# Tuning a nanobody against a HIT domain-containing protein

Our target was a HIT domain-containing protein from Candidatus Woesearchaeota: MKDPYAHLNIRSFTFWDLYLHEQQYPYVGRSYAWAKRDANTVLEITAQEREELYTLIIPAWWKVLKQLFNPDRPNIACFGNEAPHLHYHLIPRYRHNVFVQGIPFTDPKPDKNYAPYEKRVLPVEVLCHIKEEMQSTIEKIVEELVSSQGDKTSFK

Our starting nanobody, numbered sequentially along the chain, was: QVQLQESGGGLVQPGGSLRLSCSASGSIFSKLSIGWYRQALGKQRELVANISSRGYTYYIDSVKGRFTISRDNAKNMVYLQMNSLKPEDTAVYFCNAQPAFYVERDDSGSYWGQGTQVTVSS

Folding the sequences together gives this model.
């Protein structure tokens, strides 16, 4: 079966794929980490999956967003109601506007739950532009994080 | 450095039309998103229409179907064709230029013109 979201894949990792979420407004850079293994709930997560997600993927995602859009706070959640598969939502919250191709993205209530929010359909070209910028930015950040982790584990 | 100059404002009757022009100095014009904002007396400045460097257009709901934004990168020009004008369209109209991703908190790379007055009155 063809992956209908392949055009939104930011980066593949060992145990997860990182995708740009198609509902970008108002949280530019909103993403999700999708487990490669056929797993259902967070209760099935392995130690290796947890380690990669929390020590590499989430930090890399946040550093990419800080560089590109300067968000204020990450919201990290694992639900699975609509898509019963192990995945994590990565939702950046903003106390300022970010303009994407001149369109203002305004987080309406940064002190409150991310939902509900005004949903806007964005052109695929806008989504692809955001994804491409995140793709081009994340590789160096991942390299730096992996190098830093190796250095830490190498010293006693 | 980008300098922006608006022109084409004036007095017009309700239902009339005006065409605003924004000319830009500088070689990076084709890489910028260009927007028209307006500020009515006593009101905050609001986005009206925007055209990205790649030609994607955006309009606020109150002007959709009446206003058309376009750009000519060879001439470093952006135009706002305003049709079916209403008294509530009365404002100073400003041209704005930004990179494709602009973070409002770090105000660098955003440029404004001086504005042109549009008055719609009977």

Every structure and binding outcome here was computed, not measured.

## 1. Tyr56→Ile and Asp107→Gly

We began with two nanobody mutations, Tyr56→Ile in CDR2 and Asp107→Gly in CDR3, and the variant was predicted to bind more tightly than the starting design. Tyr56 had rested against the target's Ile103, Pro123 and Val126, whereas isoleucine met Pro123 and Glu125. Position 107 made no lasting contact either way. We could not divide the credit, but both mutations entered the reference, our best design so far and the basis for each new variant.

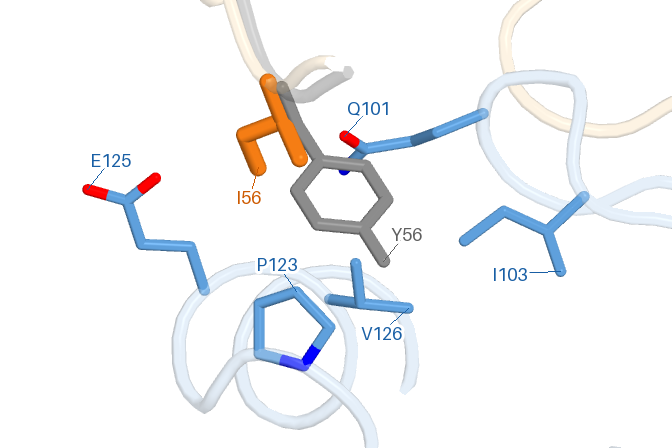
Tyr56→Ile, with the old side chain gray, the new one orange, and target residues including Ile103, Pro123, Glu125 and Val126 blue. These views use one predicted model apiece and draw its polar contacts as dashes; the text counts only contacts that most of the models share.

## 2. Phe101→Trp

Judged against the reference, the predicted hold of the CDR3 variant Phe101→Trp was far looser. Phenylalanine had nestled among the target's Phe69, Val100, His129, Ile130 and Glu133. Tryptophan yielded no reliable pose, perhaps because its double ring was too large for that space.

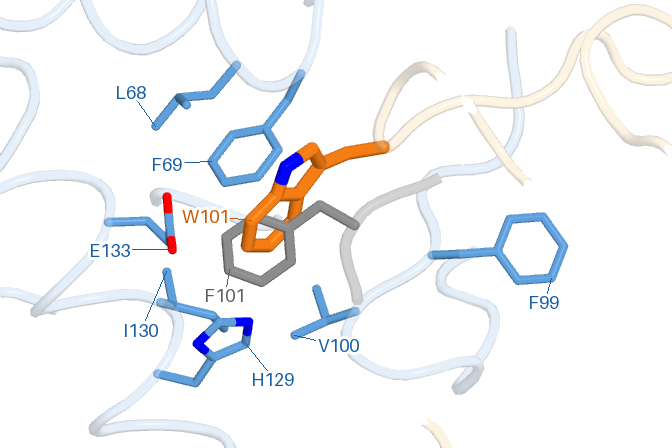
Phe101→Trp near target Phe69, Val100, His129, Ile130 and Glu133.

## 3. Glu104→Tyr

Applied to the reference, Glu104→Tyr in CDR3 strongly disfavored predicted binding. Glutamate had hydrogen-bonded to the target's Asn97 through both backbone and side chain, and leaned on Phe99. The variant could not be placed with confidence, suggesting that a bulky ring suited this polar spot poorly.

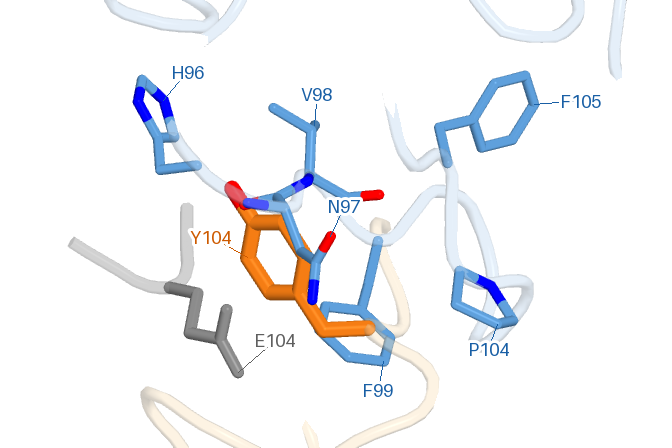
Glu104→Tyr, laid onto the earlier pose, near target Asn97 and Phe99.

## 4. Tyr58→Ile

The CDR2 variant Tyr58→Ile was expected to bind less tightly than the reference. Tyrosine had only grazed the target's Arg120. Isoleucine found the target's Ile103, but the nanobody's framework residue Leu47 lost touch with Pro104. That trade may have been the cost.

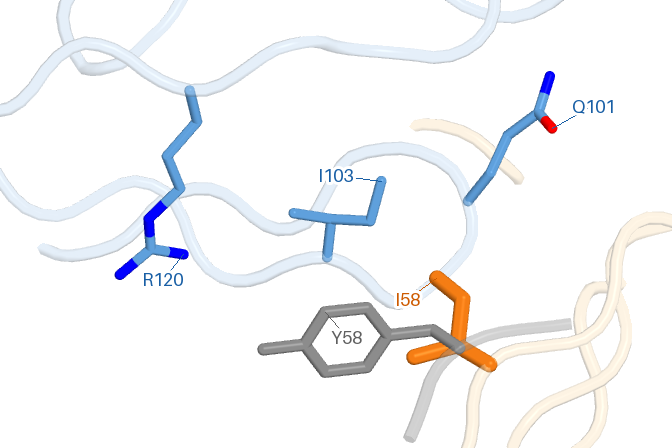
Tyr58→Ile near target Ile103 and Arg120.

## 5. Ile56→Asp

With Ile56→Asp, the modelled grip was much weaker than the reference's. Isoleucine had lain against the target's Pro123 and Glu125, and aspartate left no credible pose. It plausibly gave up nonpolar contact while bringing one negative charge close to another.

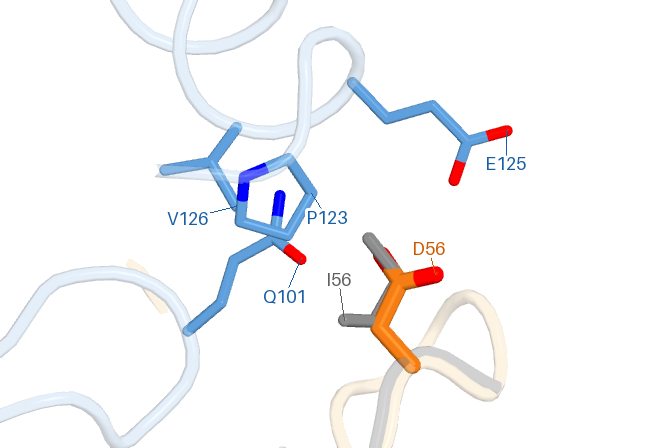
Ile56→Asp, laid onto the earlier pose, near target Pro123 and Glu125.

## 6. Tyr102→Phe

Back in CDR3, Tyr102→Phe worked heavily against predicted binding. Tyrosine had paired its backbone with the target's strand residue Phe99 and also packed against it. Removing just the hydroxyl left the pose uncertain. The contacts did not explain this, since that hydroxyl had no evident partner.

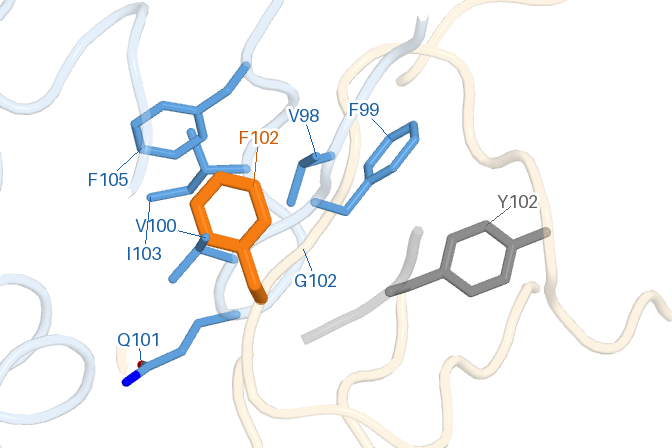
Tyr102→Phe, laid onto the earlier pose, near target Phe99 and its neighbors.

## 7. Tyr102→Met

The Tyr102→Met variant was predicted to bind far less tightly than the reference. Methionine could in principle have kept the backbone bond to the target's Phe99, yet no dependable pose emerged. Apparently, being hydrophobic was not enough here.

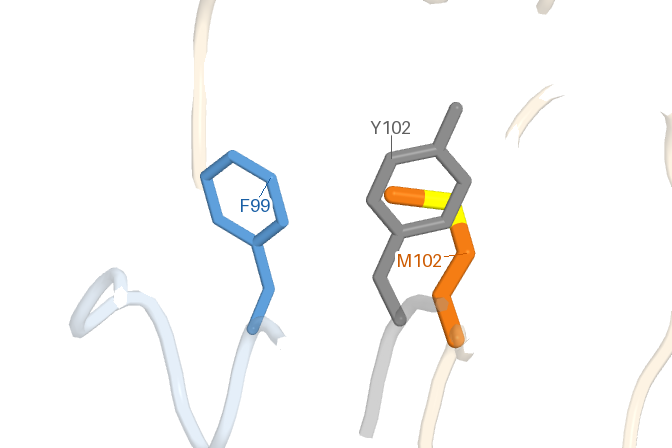
Tyr102→Met beside target Phe99.

## 8. Ile56→Leu and Tyr102→Trp

Compared with the reference, the variant combining Ile56→Leu and Tyr102→Trp had a looser predicted hold. The whole pose shifted. Tryptophan left the target's Phe99 for Phe69, Asn70 and His96, while leucine left Pro123 and Glu125 to touch His129 and make a backbone hydrogen bond to Gln101. The new contacts seemingly did not repay the lost strand pairing, though neither mutation could be blamed alone.

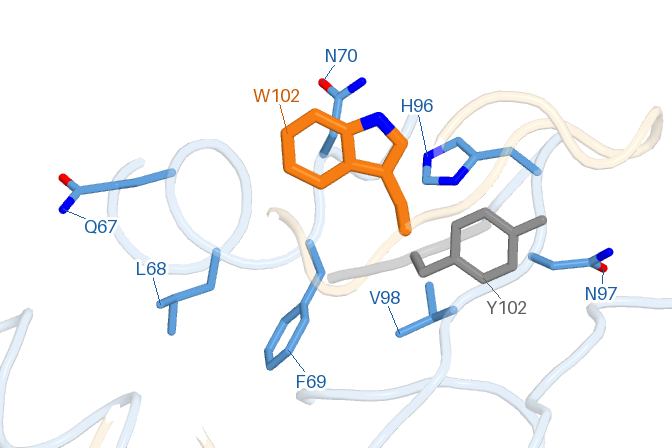
Tyr102→Trp, with the old binder laid onto the new pose, near target Phe69, Asn70 and His96.

## 9. Ile28→Thr and Ile56→Tyr

Together, Ile28→Thr in CDR1 and Ile56→Tyr were roughly neutral for predicted binding, so the reference stood. Position 28 had no stable target contact before or after. The restored tyrosine merely brushed the target's Gln101, giving up Pro123 and Glu125. This hinted that our first gain need not have come from Ile56 alone.

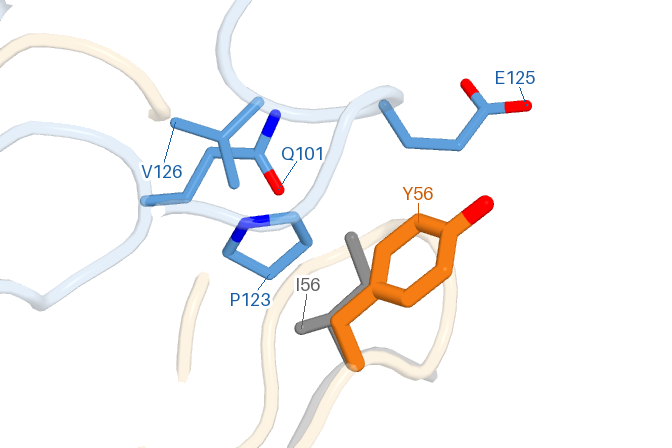
Ile56→Tyr near target Gln101, Pro123 and Glu125.

## 10. Glu104→Gly

We computed weaker binding for Glu104→Gly than for the reference. Glycine kept the backbone bond to the target's Asn97, but lost the side-chain bond and the packing against Asn97 and Phe99. So the glutamate side chain appeared to contribute, although removing it cost less than swapping in tyrosine.

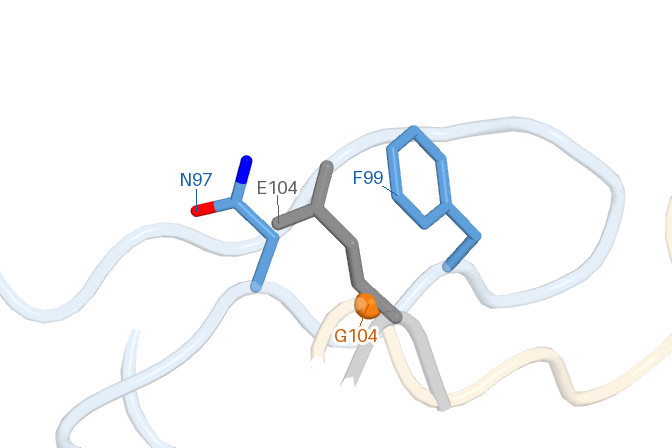
Glu104→Gly near target Asn97 and Phe99.

## 11. Ala100→Ile

Next to the reference, the CDR3 variant Ala100→Ile held the target more loosely in the prediction. Isoleucine preserved alanine's backbone bond to the target's Gln101 and reached His129. But contacts rearranged elsewhere, with the nanobody's Ser33 and Asn50 losing interactions with Gln101 while others formed. The added bulk may have nudged the interface out of its preferred fit.

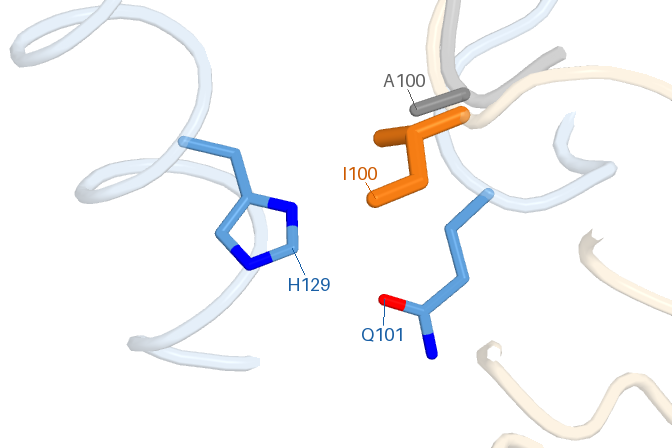
Ala100→Ile near target Gln101 and His129.

## 12. Arg105→Ala

Applied to the reference, Arg105→Ala in CDR3 sharply reduced predicted binding. Arginine had formed a salt bridge with the target's Asp72, hydrogen-bonded to His96 and the Asn70 backbone, and packed against His96. A methyl group could not replace that network, which probably explained why no convincing pose remained.

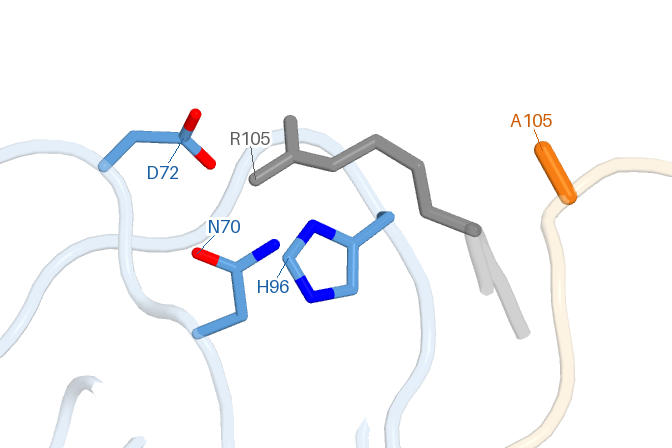
Arg105→Ala, laid onto the earlier pose, near target Asn70, Asp72 and His96.

## 13. Ala100→Val

The Ala100→Val variant was expected to bind less tightly than the reference. Like isoleucine, valine kept the backbone bond to the target's Gln101 and added contact with His129. No lost contact accounted for the result, but both substitutions suggested that branched side chains were awkward here.

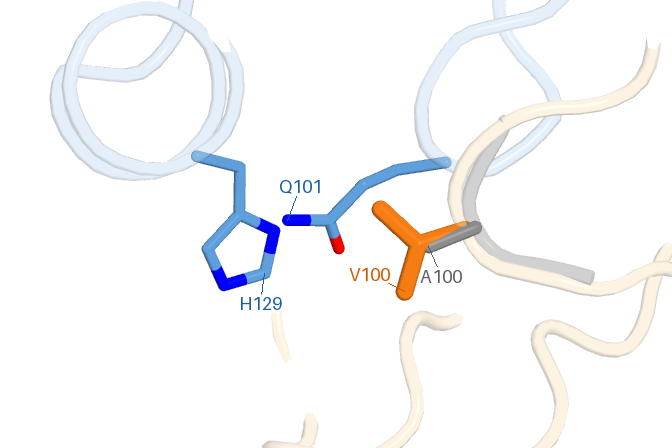
Ala100→Val near target Gln101 and His129.

## 14. Tyr102→Arg

For Tyr102→Arg, the computed hold was far looser than the reference's. A flexible, charged chain replaced the ring beside the target's Phe99, and no trustworthy pose resulted. Taken with phenylalanine and methionine, this pointed to a specific preference for tyrosine.

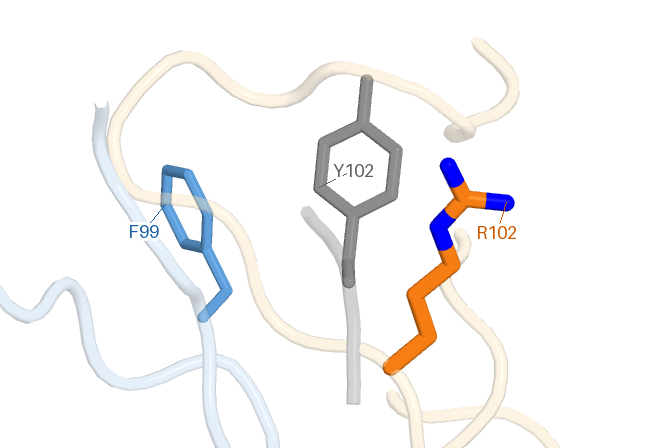
Tyr102→Arg, laid onto the earlier pose, beside target Phe99.

## 15. Ile56→Val and Tyr58→Asn

Pairing Ile56→Val with Tyr58→Asn strongly disfavored predicted binding. The original residues had touched the target's Pro123 and Glu125 and, faintly, Arg120. The variant had no well-defined pose. Shrinking both may have removed too much CDR2 surface, but we could not separate their effects.

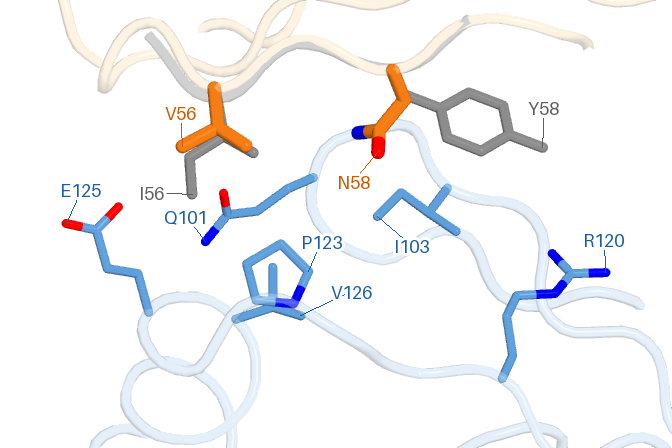
Ile56→Val and Tyr58→Asn, laid onto the earlier pose, near target Arg120, Pro123 and Glu125.

## 16. Phe101→Ile

The Phe101→Ile variant was predicted to bind far more tightly, and it became the reference. Isoleucine kept the target's Phe69 and Glu133 but touched fewer residues than phenylalanine had. Meanwhile, the nanobody's Asn50 switched its hydrogen bond from the target's Gln101 backbone to that of Gly102, and Ile56 reached Gln101. Given tryptophan's result, we inferred that a more compact hydrophobic side chain let the nanobody settle better against these helices.

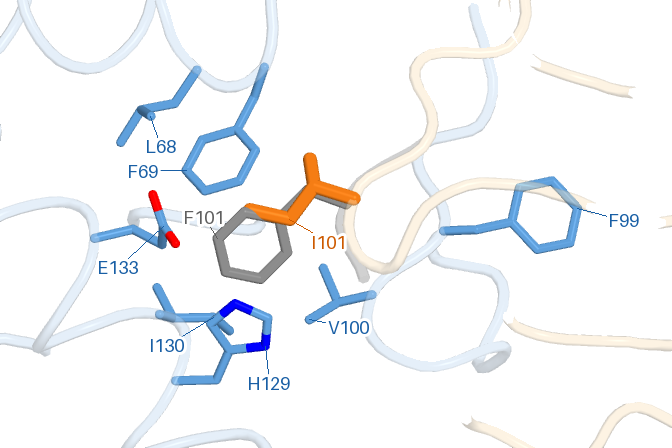
Phe101→Ile near target Phe69, His129 and Glu133.

## 17. Ile56→Tyr and Ala100→Pro

Judged against this new reference, Ile56→Tyr with Ala100→Pro gave a much looser predicted hold. Position 56 traded the target's Gln101 and Ile103 for Glu125, keeping Pro123. Proline retained the backbone bond to Gln101, but the nanobody's Ser52 lost its own bond there, and Asn50 switched back from Gly102 to Gln101. Proline's rigidity was a plausible cause, since Tyr56 had been tolerated earlier, though this pair could not establish that.

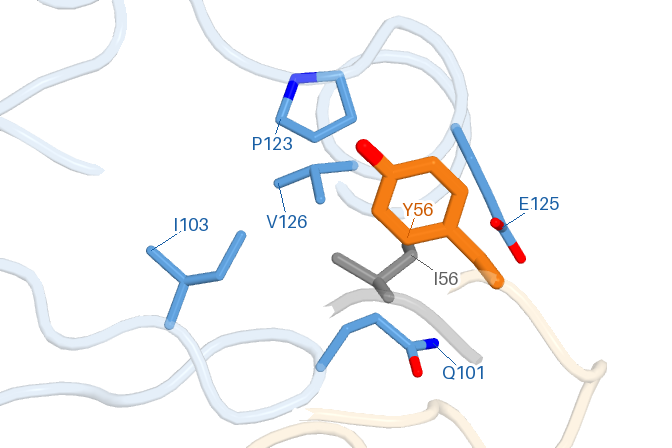
Ile56→Tyr near target Gln101, Ile103, Pro123 and Glu125.

## 18. Arg54→Leu

Applied to the reference, Arg54→Leu in CDR2 favored predicted binding, and we kept it. Arginine had scarcely reached the target's Gln101, whereas leucine packed against it. The nanobody's Glu104 also regained contact with Phe99, lost when Ile101 arrived. A shorter, nonpolar side chain seemed more useful here than a charge without a partner.

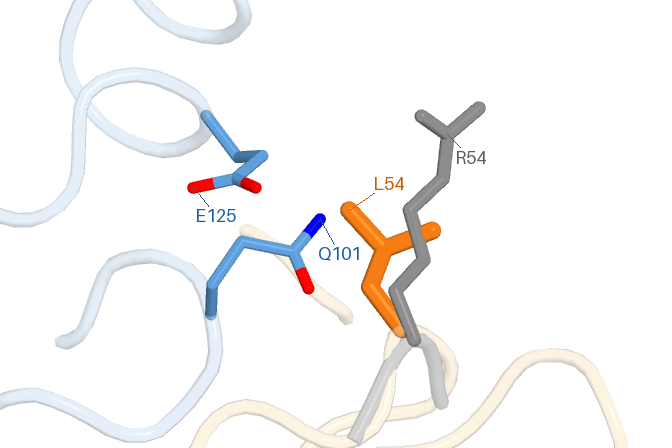
Arg54→Leu near target Gln101 and Glu125.

## The final design

The best design carried Arg54→Leu, Tyr56→Ile, Phe101→Ile and Asp107→Gly. It was predicted to bind far better than the start, with a confidently modelled interface.

Its sequence was: QVQLQESGGGLVQPGGSLRLSCSASGSIFSKLSIGWYRQALGKQRELVANISSLGITYYIDSVKGRFTISRDNAKNMVYLQMNSLKPEDTAVYFCNAQPAIYVERDGSGSYWGQGTQVTVSS

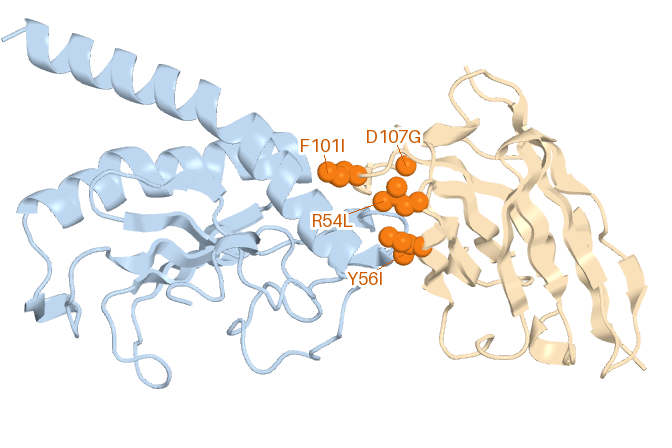
The final complex, with the target pale blue, the nanobody pale orange, and side chains that differ from the start as orange spheres.

## What this target wanted

Above all, the predictions favored a CDR3 running alongside the target, with nanobody positions 100, 102 and 104 bonded backbone to backbone with Gln101, Phe99 and Asn97. They preferred small alanine at 100, compact hydrophobic isoleucine at 101, tyrosine at 102, glutamate at 104, and arginine at 105 facing the target's Asp72.

In CDR2, they favored Asn50 and Ser52 hydrogen-bonding to the target's Gly102 and Gln101, nonpolar Leu54 and Ile56 against Gln101, and Tyr58 against Ile103 and Pro104.

They argued against branching at 100, extra bulk at 101, aspartate at 56, and every replacement tried at 58, 102, 104 and 105. Touching more of the target did not reliably improve predicted binding; how well each side chain fitted seemed to matter more.